# Editing an antibody against a bacterial nitrite reductase subunit

We start with an antibody Fv, a pair of heavy-chain and light-chain variable domains, that has no well-defined seat on its target, the small subunit of bacterial NAD(P)H nitrite reductase. Every structure and binding effect we discuss is computed, and none is measured.

Here is the target: MTTKILIGSLDQIPKGEARNFMVRDREIAVYHTHAGEVYATQPGCPHKMGPLADGLIGGATILCPLHDRLFDLRTGQNLSGDCTDIQIYPVSLTEDGRIAMELEPAT

And here is the starting antibody: VH: EVQLQQSGAELVRPGALVKLSCKASGFKITDYNMHWVKQRPEQGLEWIGWILPEYDVEIYDPRFRGKASITADTSSNTAYLQLSSLTSEDAAVYYCATQKTNSRIPLEYWGQGTTLTVSA VL: DIQMTQSPSSLFASLGGKVTITCKASQDIDDYIAWFQHKPGKGPRLLIHYGGKLAPGIPSRFSGSGSGRDYSFSISNLEPEDIATYYCLQHYSRRTFGGGTKLEIK

The predicted pose of the binder on its target:
Amino acid sequence: MTTKILIGSLDQIPKGEARNFMVRDREIAVYHTHAGEVYATQPGCPHKMGPLADGLIGGATILCPLHDRLFDLRTGQNLSGDCTDIQIYPVSLTEDGRIAMELEPAT
Amino acid sequence: EVQLQQSGAELVRPGALVKLSCKASGFKITDYNMHWVKQRPEQGLEWIGWILPEYDVEIYDPRFRGKASITADTSSNTAYLQLSSLTSEDAAVYYCATQKTNSRIPLEYWGQGTTLTVSA
Amino acid sequence: DIQMTQSPSSLFASLGGKVTITCKASQDIDDYIAWFQHKPGKGPRLLIHYGGKLAPGIPSRFSGSGSGRDYSFSISNLEPEDIATYYCLQHYSRRTFGGGTKLEIK
Repeated sequence: MTTKILIGSLDQIPKGEARNFMVRDREIAVYHTHAGEVYATQPGCPHKMGPLADGLIGGATILCPLHDRLFDLRTGQNLSGDCTDIQIYPVSLTEDGRIAMELEPAT
Repeated sequence: EVQLQQSGAELVRPGALVKLSCKASGFKITDYNMHWVKQRPEQGLEWIGWILPEYDVEIYDPRFRGKASITADTSSNTAYLQLSSLTSEDAAVYYCATQKTNSRIPLEYWGQGTTLTVSA
Repeated sequence: DIQMTQSPSSLFASLGGKVTITCKASQDIDDYIAWFQHKPGKGPRLLIHYGGKLAPGIPSRFSGSGSGRDYSFSISNLEPEDIATYYCLQHYSRRTFGGGTKLEIK
């Protein structure tokens, strides 16, 4: 069975904003879109490690604040060119508004 | 057979508005960033901005904010450049160009250019 | 806002010869540079892209090199078809073209 861990509450992240969370030993950027959706990615832009959580959220996209690299938050696909895709992490909301991240079972 | 076919030459009056078109064939513009570039004689090429047609994201050079508006129609596979409040400074050749998403190859395909003349 | 200073603004060269064009960026652009050929009445043509790589169908007599802020573009074994204006483009942050270099061949 897939294990879920709680990584925070959605009300820690205003709509249209993002925050970094520590999940075990890795930093994760978590996005709260204007439509109320939640997504999670690696924290740094592949271009020059720009802080993705400080970027501009547009629908289900994130625009890196340093050099205008654009990514799809659903798939991690680079949409602007000029760098690689980003890692995404599956997250969901619990009924009481907390953010759960799905984990692979420990080996 | 990737091609970008731009609309024909335009002659407009100062203060008017114009909309230039760039029709793509051989690929879907939803897979590409559609760019616009201005060329005045003796001043070379100036990048205006780009659009990703399926998303609500457009990026402009600050010098063109308030002057240029880039739009797209995915059903006709066409990108547009609208220029407002035209002056003699806007008289130029305008190019559309593409970059495939998820690529480091910038502006791989170009249209033939559209000449805009602004009458005195 | 990244500026690209391209030199020289014009060149005269002989058939079979070699020319070199330079672009200096106002900041480090990490090899995010491309080089274009532009002939009257046509759209520009991509010659060299990221990392100094040749675009598809471009002959190896075109080359690009450099790093950081300083980049060079060369054409060897010049042919009559190489008469054109050449531009560098940075795409590290947005897009900025160099001022262009007109190449004429005697």

Numbering runs sequentially along each chain and follows no antibody scheme. We compare each mutant with the template, meaning the best design so far.

## 1. Heavy-chain R104K

Our first mutant, heavy-chain R104K, is predicted to bind about as well as the template. This CDR-H3 edit keeps the positive charge while trading a guanidinium group for an amine. Neither version settles on the target, and we keep the arginine.

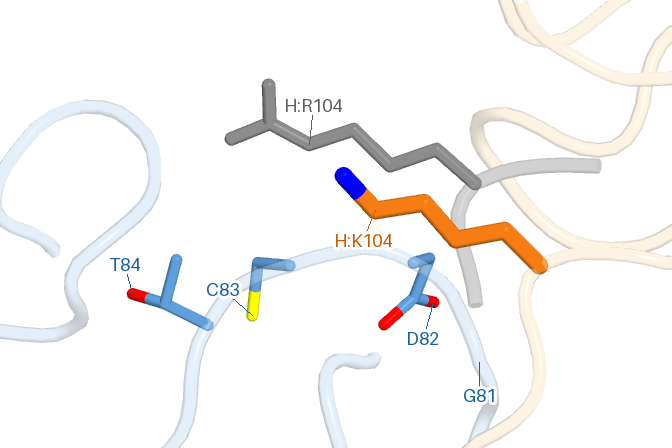
Heavy-chain R104K near target G81, D82, C83 and T84, with the old side chain in gray, the new one in orange and the target in blue. Only one of the repeated predictions is pictured each time, with dashes for its possible hydrogen bonds; only those that persist from model to model count as bonds in the text.

## 2. Heavy-chain S103Y

Next door, heavy-chain S103Y is predicted to bind worse. A small hydroxyl side chain gives way to a bulky aromatic one, but the antibody's placement stays uncertain, so we have no contacts to explain the loss.

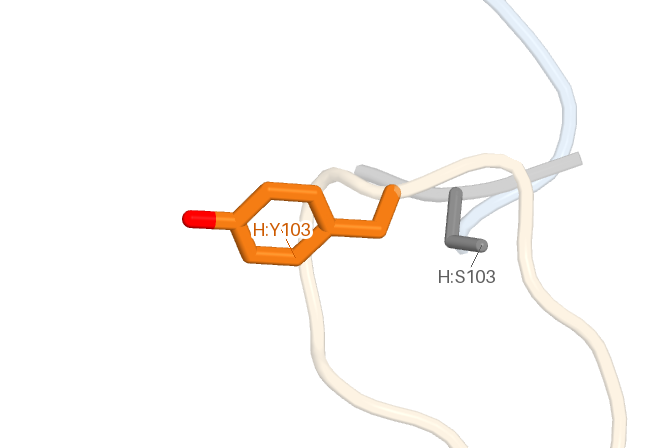
Heavy-chain S103Y, with no target residue near enough to draw.

## 3. Light-chain D30Y

Moving to CDR-L1, light-chain D30Y underperforms in silico. It removes a negative charge and adds a ring. Without a dependable model of the complex, we cannot say which matters.

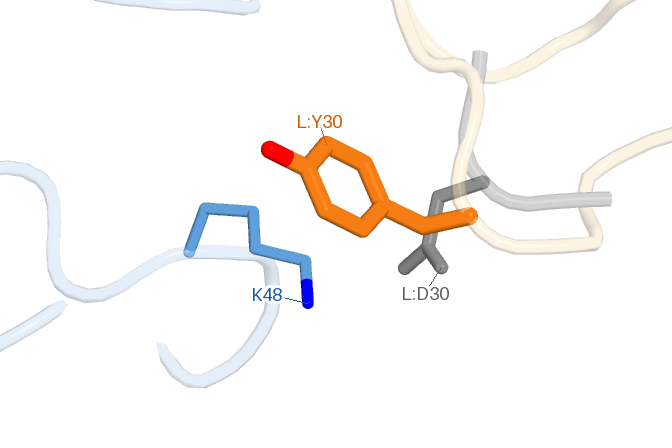
Light-chain D30Y beside target K48.

## 4. Heavy-chain Q99L

Heavy-chain Q99L, at the base of CDR-H3, is expected to hurt. Leucine is close to glutamine in size, but its side chain cannot form hydrogen bonds. That may be the cost, although neither design docks clearly enough to tell.

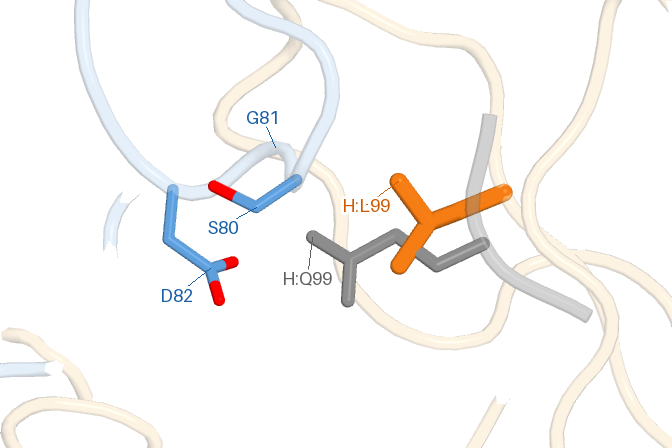
Heavy-chain Q99L with target S80, G81 and D82.

## 5. Light-chain Y92R

In CDR-L3, light-chain Y92R is predicted to destabilize the complex. A flexible, positively charged side chain replaces the aromatic ring, and the binding mode remains unresolved. The tyrosine stays in the template.

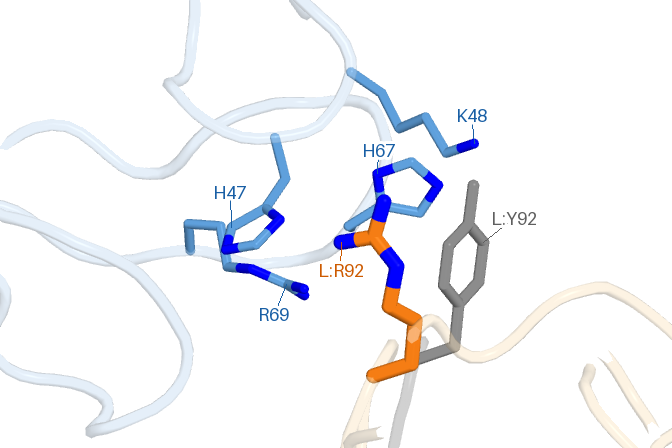
Light-chain Y92R with target H47, K48, H67 and R69.

## 6. Light-chain Y32D/H91N

The double mutant, light-chain Y32D/H91N, is predicted to bind worse. It replaces rings in CDR-L1 and CDR-L3 with shorter polar groups, one of them acidic. No reliable interface appears, and we cannot divide the blame between the edits.

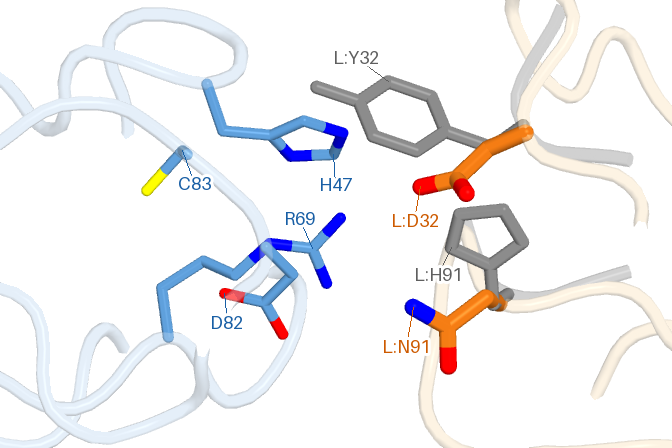
Light-chain Y32D/H91N with target H47, R69, D82 and C83.

## 7. Light-chain Y92W

Light-chain Y92W underperforms the template in silico. Tryptophan keeps this CDR-L3 position aromatic while enlarging the ring system and dropping the hydroxyl. Again, there is no trustworthy geometry to tell us why it falls short.

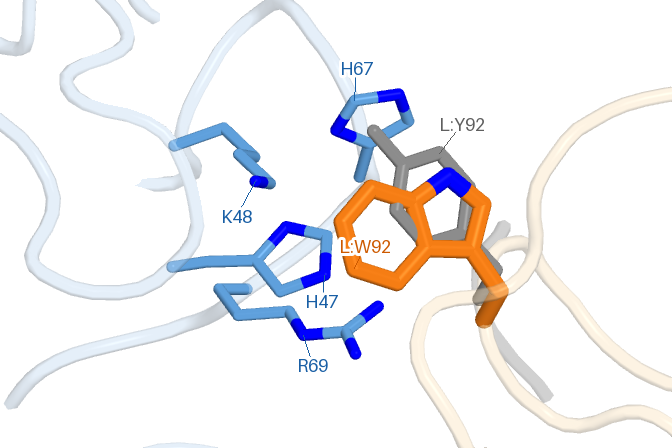
Light-chain Y92W with target H47, K48, H67 and R69.

## 8. Heavy-chain S103T and light-chain D30N

Together, heavy-chain S103T and light-chain D30N are expected to hurt. Both are conservative, adding a methyl group in CDR-H3 and neutralizing a charge in CDR-L1. The antibody still lacks a definite orientation, so the starting design remains our template.

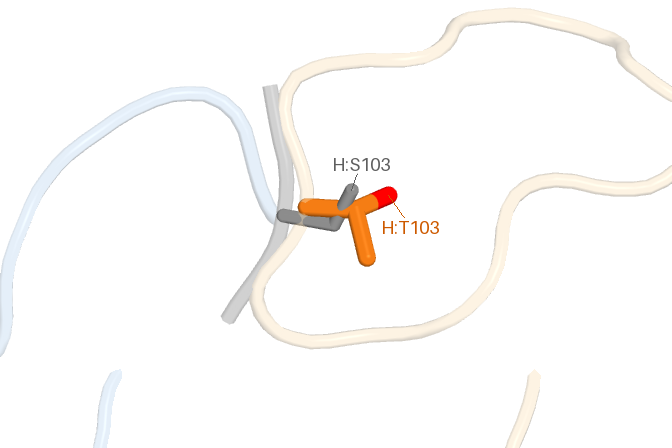
Heavy-chain S103T, with no target residue within drawing range.

## 9. Heavy-chain N102A

Heavy-chain N102A is predicted to bind better, and now we have a complex we can interpret. Where the asparagine had no assignable contacts, the alanine rests against target Q77, and its backbone hydrogen-bonds to the backbone of target L79. Plausibly, a small side chain lets CDR-H3 approach this target loop closely enough for the main chains to pair. This mutant becomes the template.

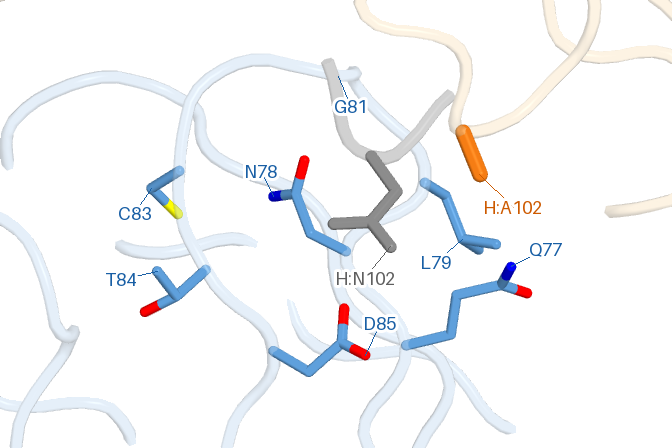
Heavy-chain N102A with the target loop that includes Q77, N78, L79 and G81.

## 10. Heavy-chain I59H

With heavy-chain I59H, in CDR-H2, predicted binding is essentially unchanged. Isoleucine touches target L63 and D68, while histidine keeps only L63. Nearby, heavy-chain L52 takes over from heavy-chain V57 against target L70. The rearrangement seems to be a roughly even trade, and we do not adopt it.

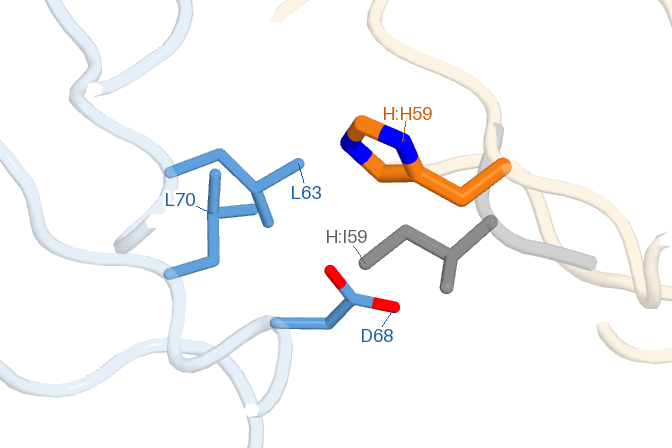
Heavy-chain I59H with target L63, D68 and L70.

## 11. Heavy-chain N33F/I59Y

Heavy-chain N33F/I59Y outperforms the template in silico. In CDR-H1, the asparagine's hydrogen bond to the backbone of target L79 gives way to a phenyl ring lying against target L70, L79 and S80. Those leucines offer the kind of hydrophobic surface that suits phenylalanine. The new tyrosine, like the isoleucine before it, meets target L63 and D68.

The wider interface shifts too. Light-chain Y32 gains a hydrogen bond to the backbone of target D82, light-chain Y92 reaches target H67, and heavy-chain V57 moves from target L70 to G58. Heavy-chain A102 leaves target Q77, and light-chain R94 loses its salt bridge to target D68. We carry both edits forward without being able to credit either alone.

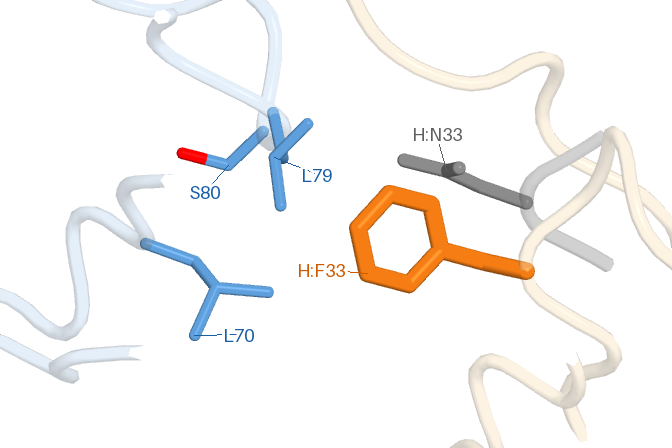
Heavy-chain N33F with target L70, L79 and S80.

## 12. Heavy-chain A102G and light-chain R94G

Pairing heavy-chain A102G with light-chain R94G is predicted to destabilize the complex. Both positions keep their backbone hydrogen bonds, to target L79 and D68 respectively, but heavy-chain W50 loses touch with target L70. Glycine may make these CDR3 loops more flexible and so costlier to hold in place, though we cannot separate the two edits.

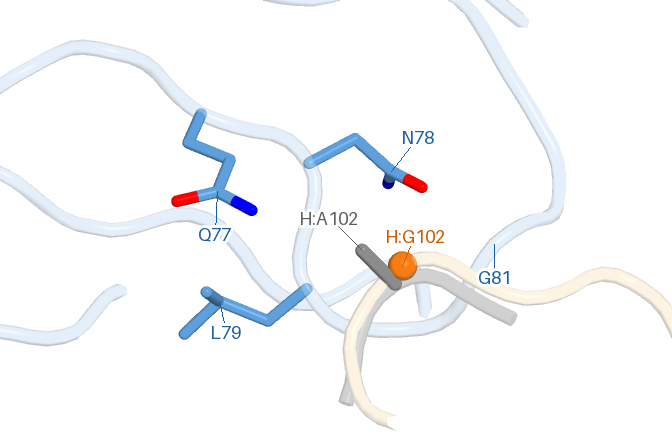
Heavy-chain A102G with target Q77, N78, L79 and G81.

## 13. Heavy-chain Y59G

Heavy-chain Y59G is predicted to bind worse. The tyrosine covers target L63 and D68, whereas glycine makes no lasting contact. Light-chain R94 swaps its backbone hydrogen bond to target D68 for a salt bridge, apparently without making up the loss. Since isoleucine and histidine perform similarly here, the likely need is a side chain that reaches target L63. We keep the tyrosine.

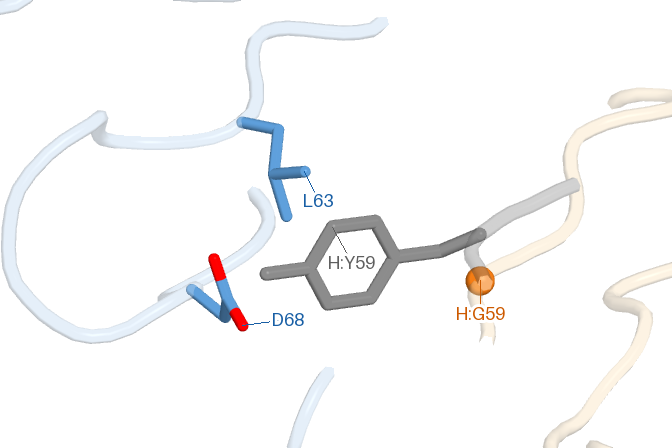
Heavy-chain Y59G with target L63 and D68.

## 14. Heavy-chain F33W/A102L

Heavy-chain F33W/A102L is expected to hurt substantially. Tryptophan retains the phenylalanine's partners and adds a hydrogen bond to the backbone of target L79, while heavy-chain Y59 gains one to target D68. Leucine leans on target Q77 and L79, but the main-chain pairing that alanine makes with L79 disappears.

Three other heavy-chain residues also let go: W50 of target L70, T101 of target L79, and Q99 of the target S80 backbone. The combined bulk may wedge the surfaces apart, with either edit or both responsible.

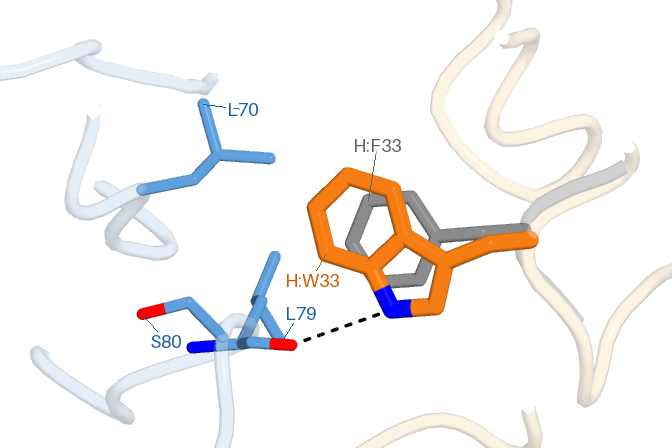
Heavy-chain F33W with target L70, L79 and S80.

## 15. Heavy-chain V57L/T101Y

Heavy-chain V57L/T101Y underperforms in silico by a wide margin. In CDR-H2, valine touches target G58, while leucine reaches target L70, which heavy-chain W50 no longer contacts. In CDR-H3, tyrosine sits against target L79, as threonine does, and elsewhere heavy-chain Y59 gains a hydrogen bond to target D68. Crowding around the target leucines is possible, but these contacts do not fully explain so large a drop.

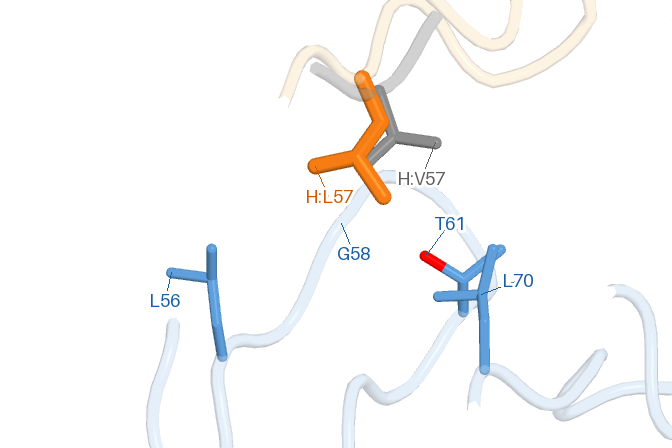
Heavy-chain V57L with target L56, G58, T61 and L70.

## 16. Light-chain Y92D

Light-chain Y92D is predicted to stabilize the complex. Like tyrosine, aspartate hydrogen-bonds to target H47 and, through its backbone, to target R69. It gives up the ring's packing against target H47 and H67 but forms a salt bridge with R69. Its neighbor, light-chain S93, loses a hydrogen bond to target D68.

Charge complementarity probably outweighs those losses. That fits the poorer predictions for positive arginine and neutral tryptophan here, although both come from a template with no settled placement. We keep the aspartate.

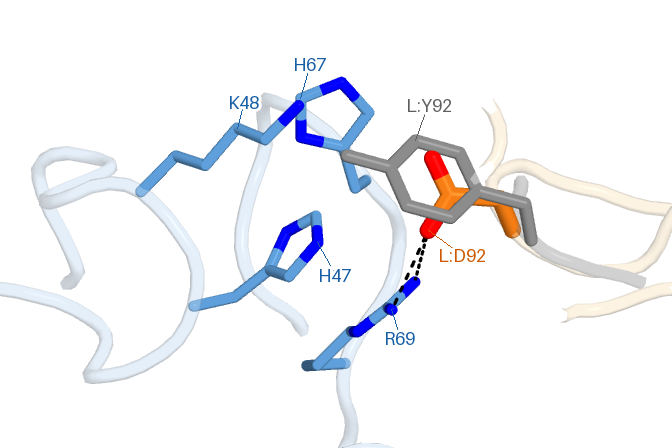
Light-chain Y92D with target H47, K48, H67 and R69.

## What this target wants

Our best design carries heavy-chain N33F/I59Y/N102A and light-chain Y92D. It is predicted to bind far better than the start, with moderate confidence in the modelled interface.

Here is its sequence: VH: EVQLQQSGAELVRPGALVKLSCKASGFKITDYFMHWVKQRPEQGLEWIGWILPEYDVEYYDPRFRGKASITADTSSNTAYLQLSSLTSEDAAVYYCATQKTASRIPLEYWGQGTTLTVSA VL: DIQMTQSPSSLFASLGGKVTITCKASQDIDDYIAWFQHKPGKGPRLLIHYGGKLAPGIPSRFSGSGSGRDYSFSISNLEPEDIATYYCLQHDSRRTFGGGTKLEIK

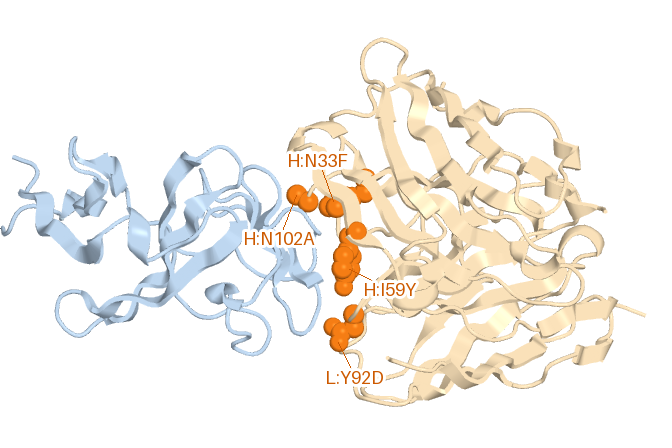
The final complex, with the target in pale blue, the antibody in pale orange and the side chains that differ from the start as orange spheres.

The predictions favor a heavy chain that covers the target's leucines with aromatic rings. Heavy-chain F33 spans target L70 and L79, W50 meets L70, and Y59 covers L63 and D68. Heavy-chain Y55 lies against target T61 and L79 and hydrogen-bonds to D72.

Along the target loop from L79 to D82, they favor a close fit with hydrogen bonds to the backbone. Small heavy-chain A102 pairs with target L79, flanked by compact T101, while polar heavy-chain Q99 reaches target S80 and light-chain Y32 reaches target D82.

In CDR-L3, they favor matched charges: acidic light-chain D92 opposite target R69, and basic light-chain R95 opposite target D68, which the light-chain R94 backbone also holds.

They argue against stripping the side chain from heavy-chain 59 or placing glycines at both heavy-chain 102 and light-chain 94. Above all, they disfavor the paired enlargements at heavy-chain 33 and 102, or 57 and 101, where added bulk around target L70 and L79 comes with the loss of existing contacts.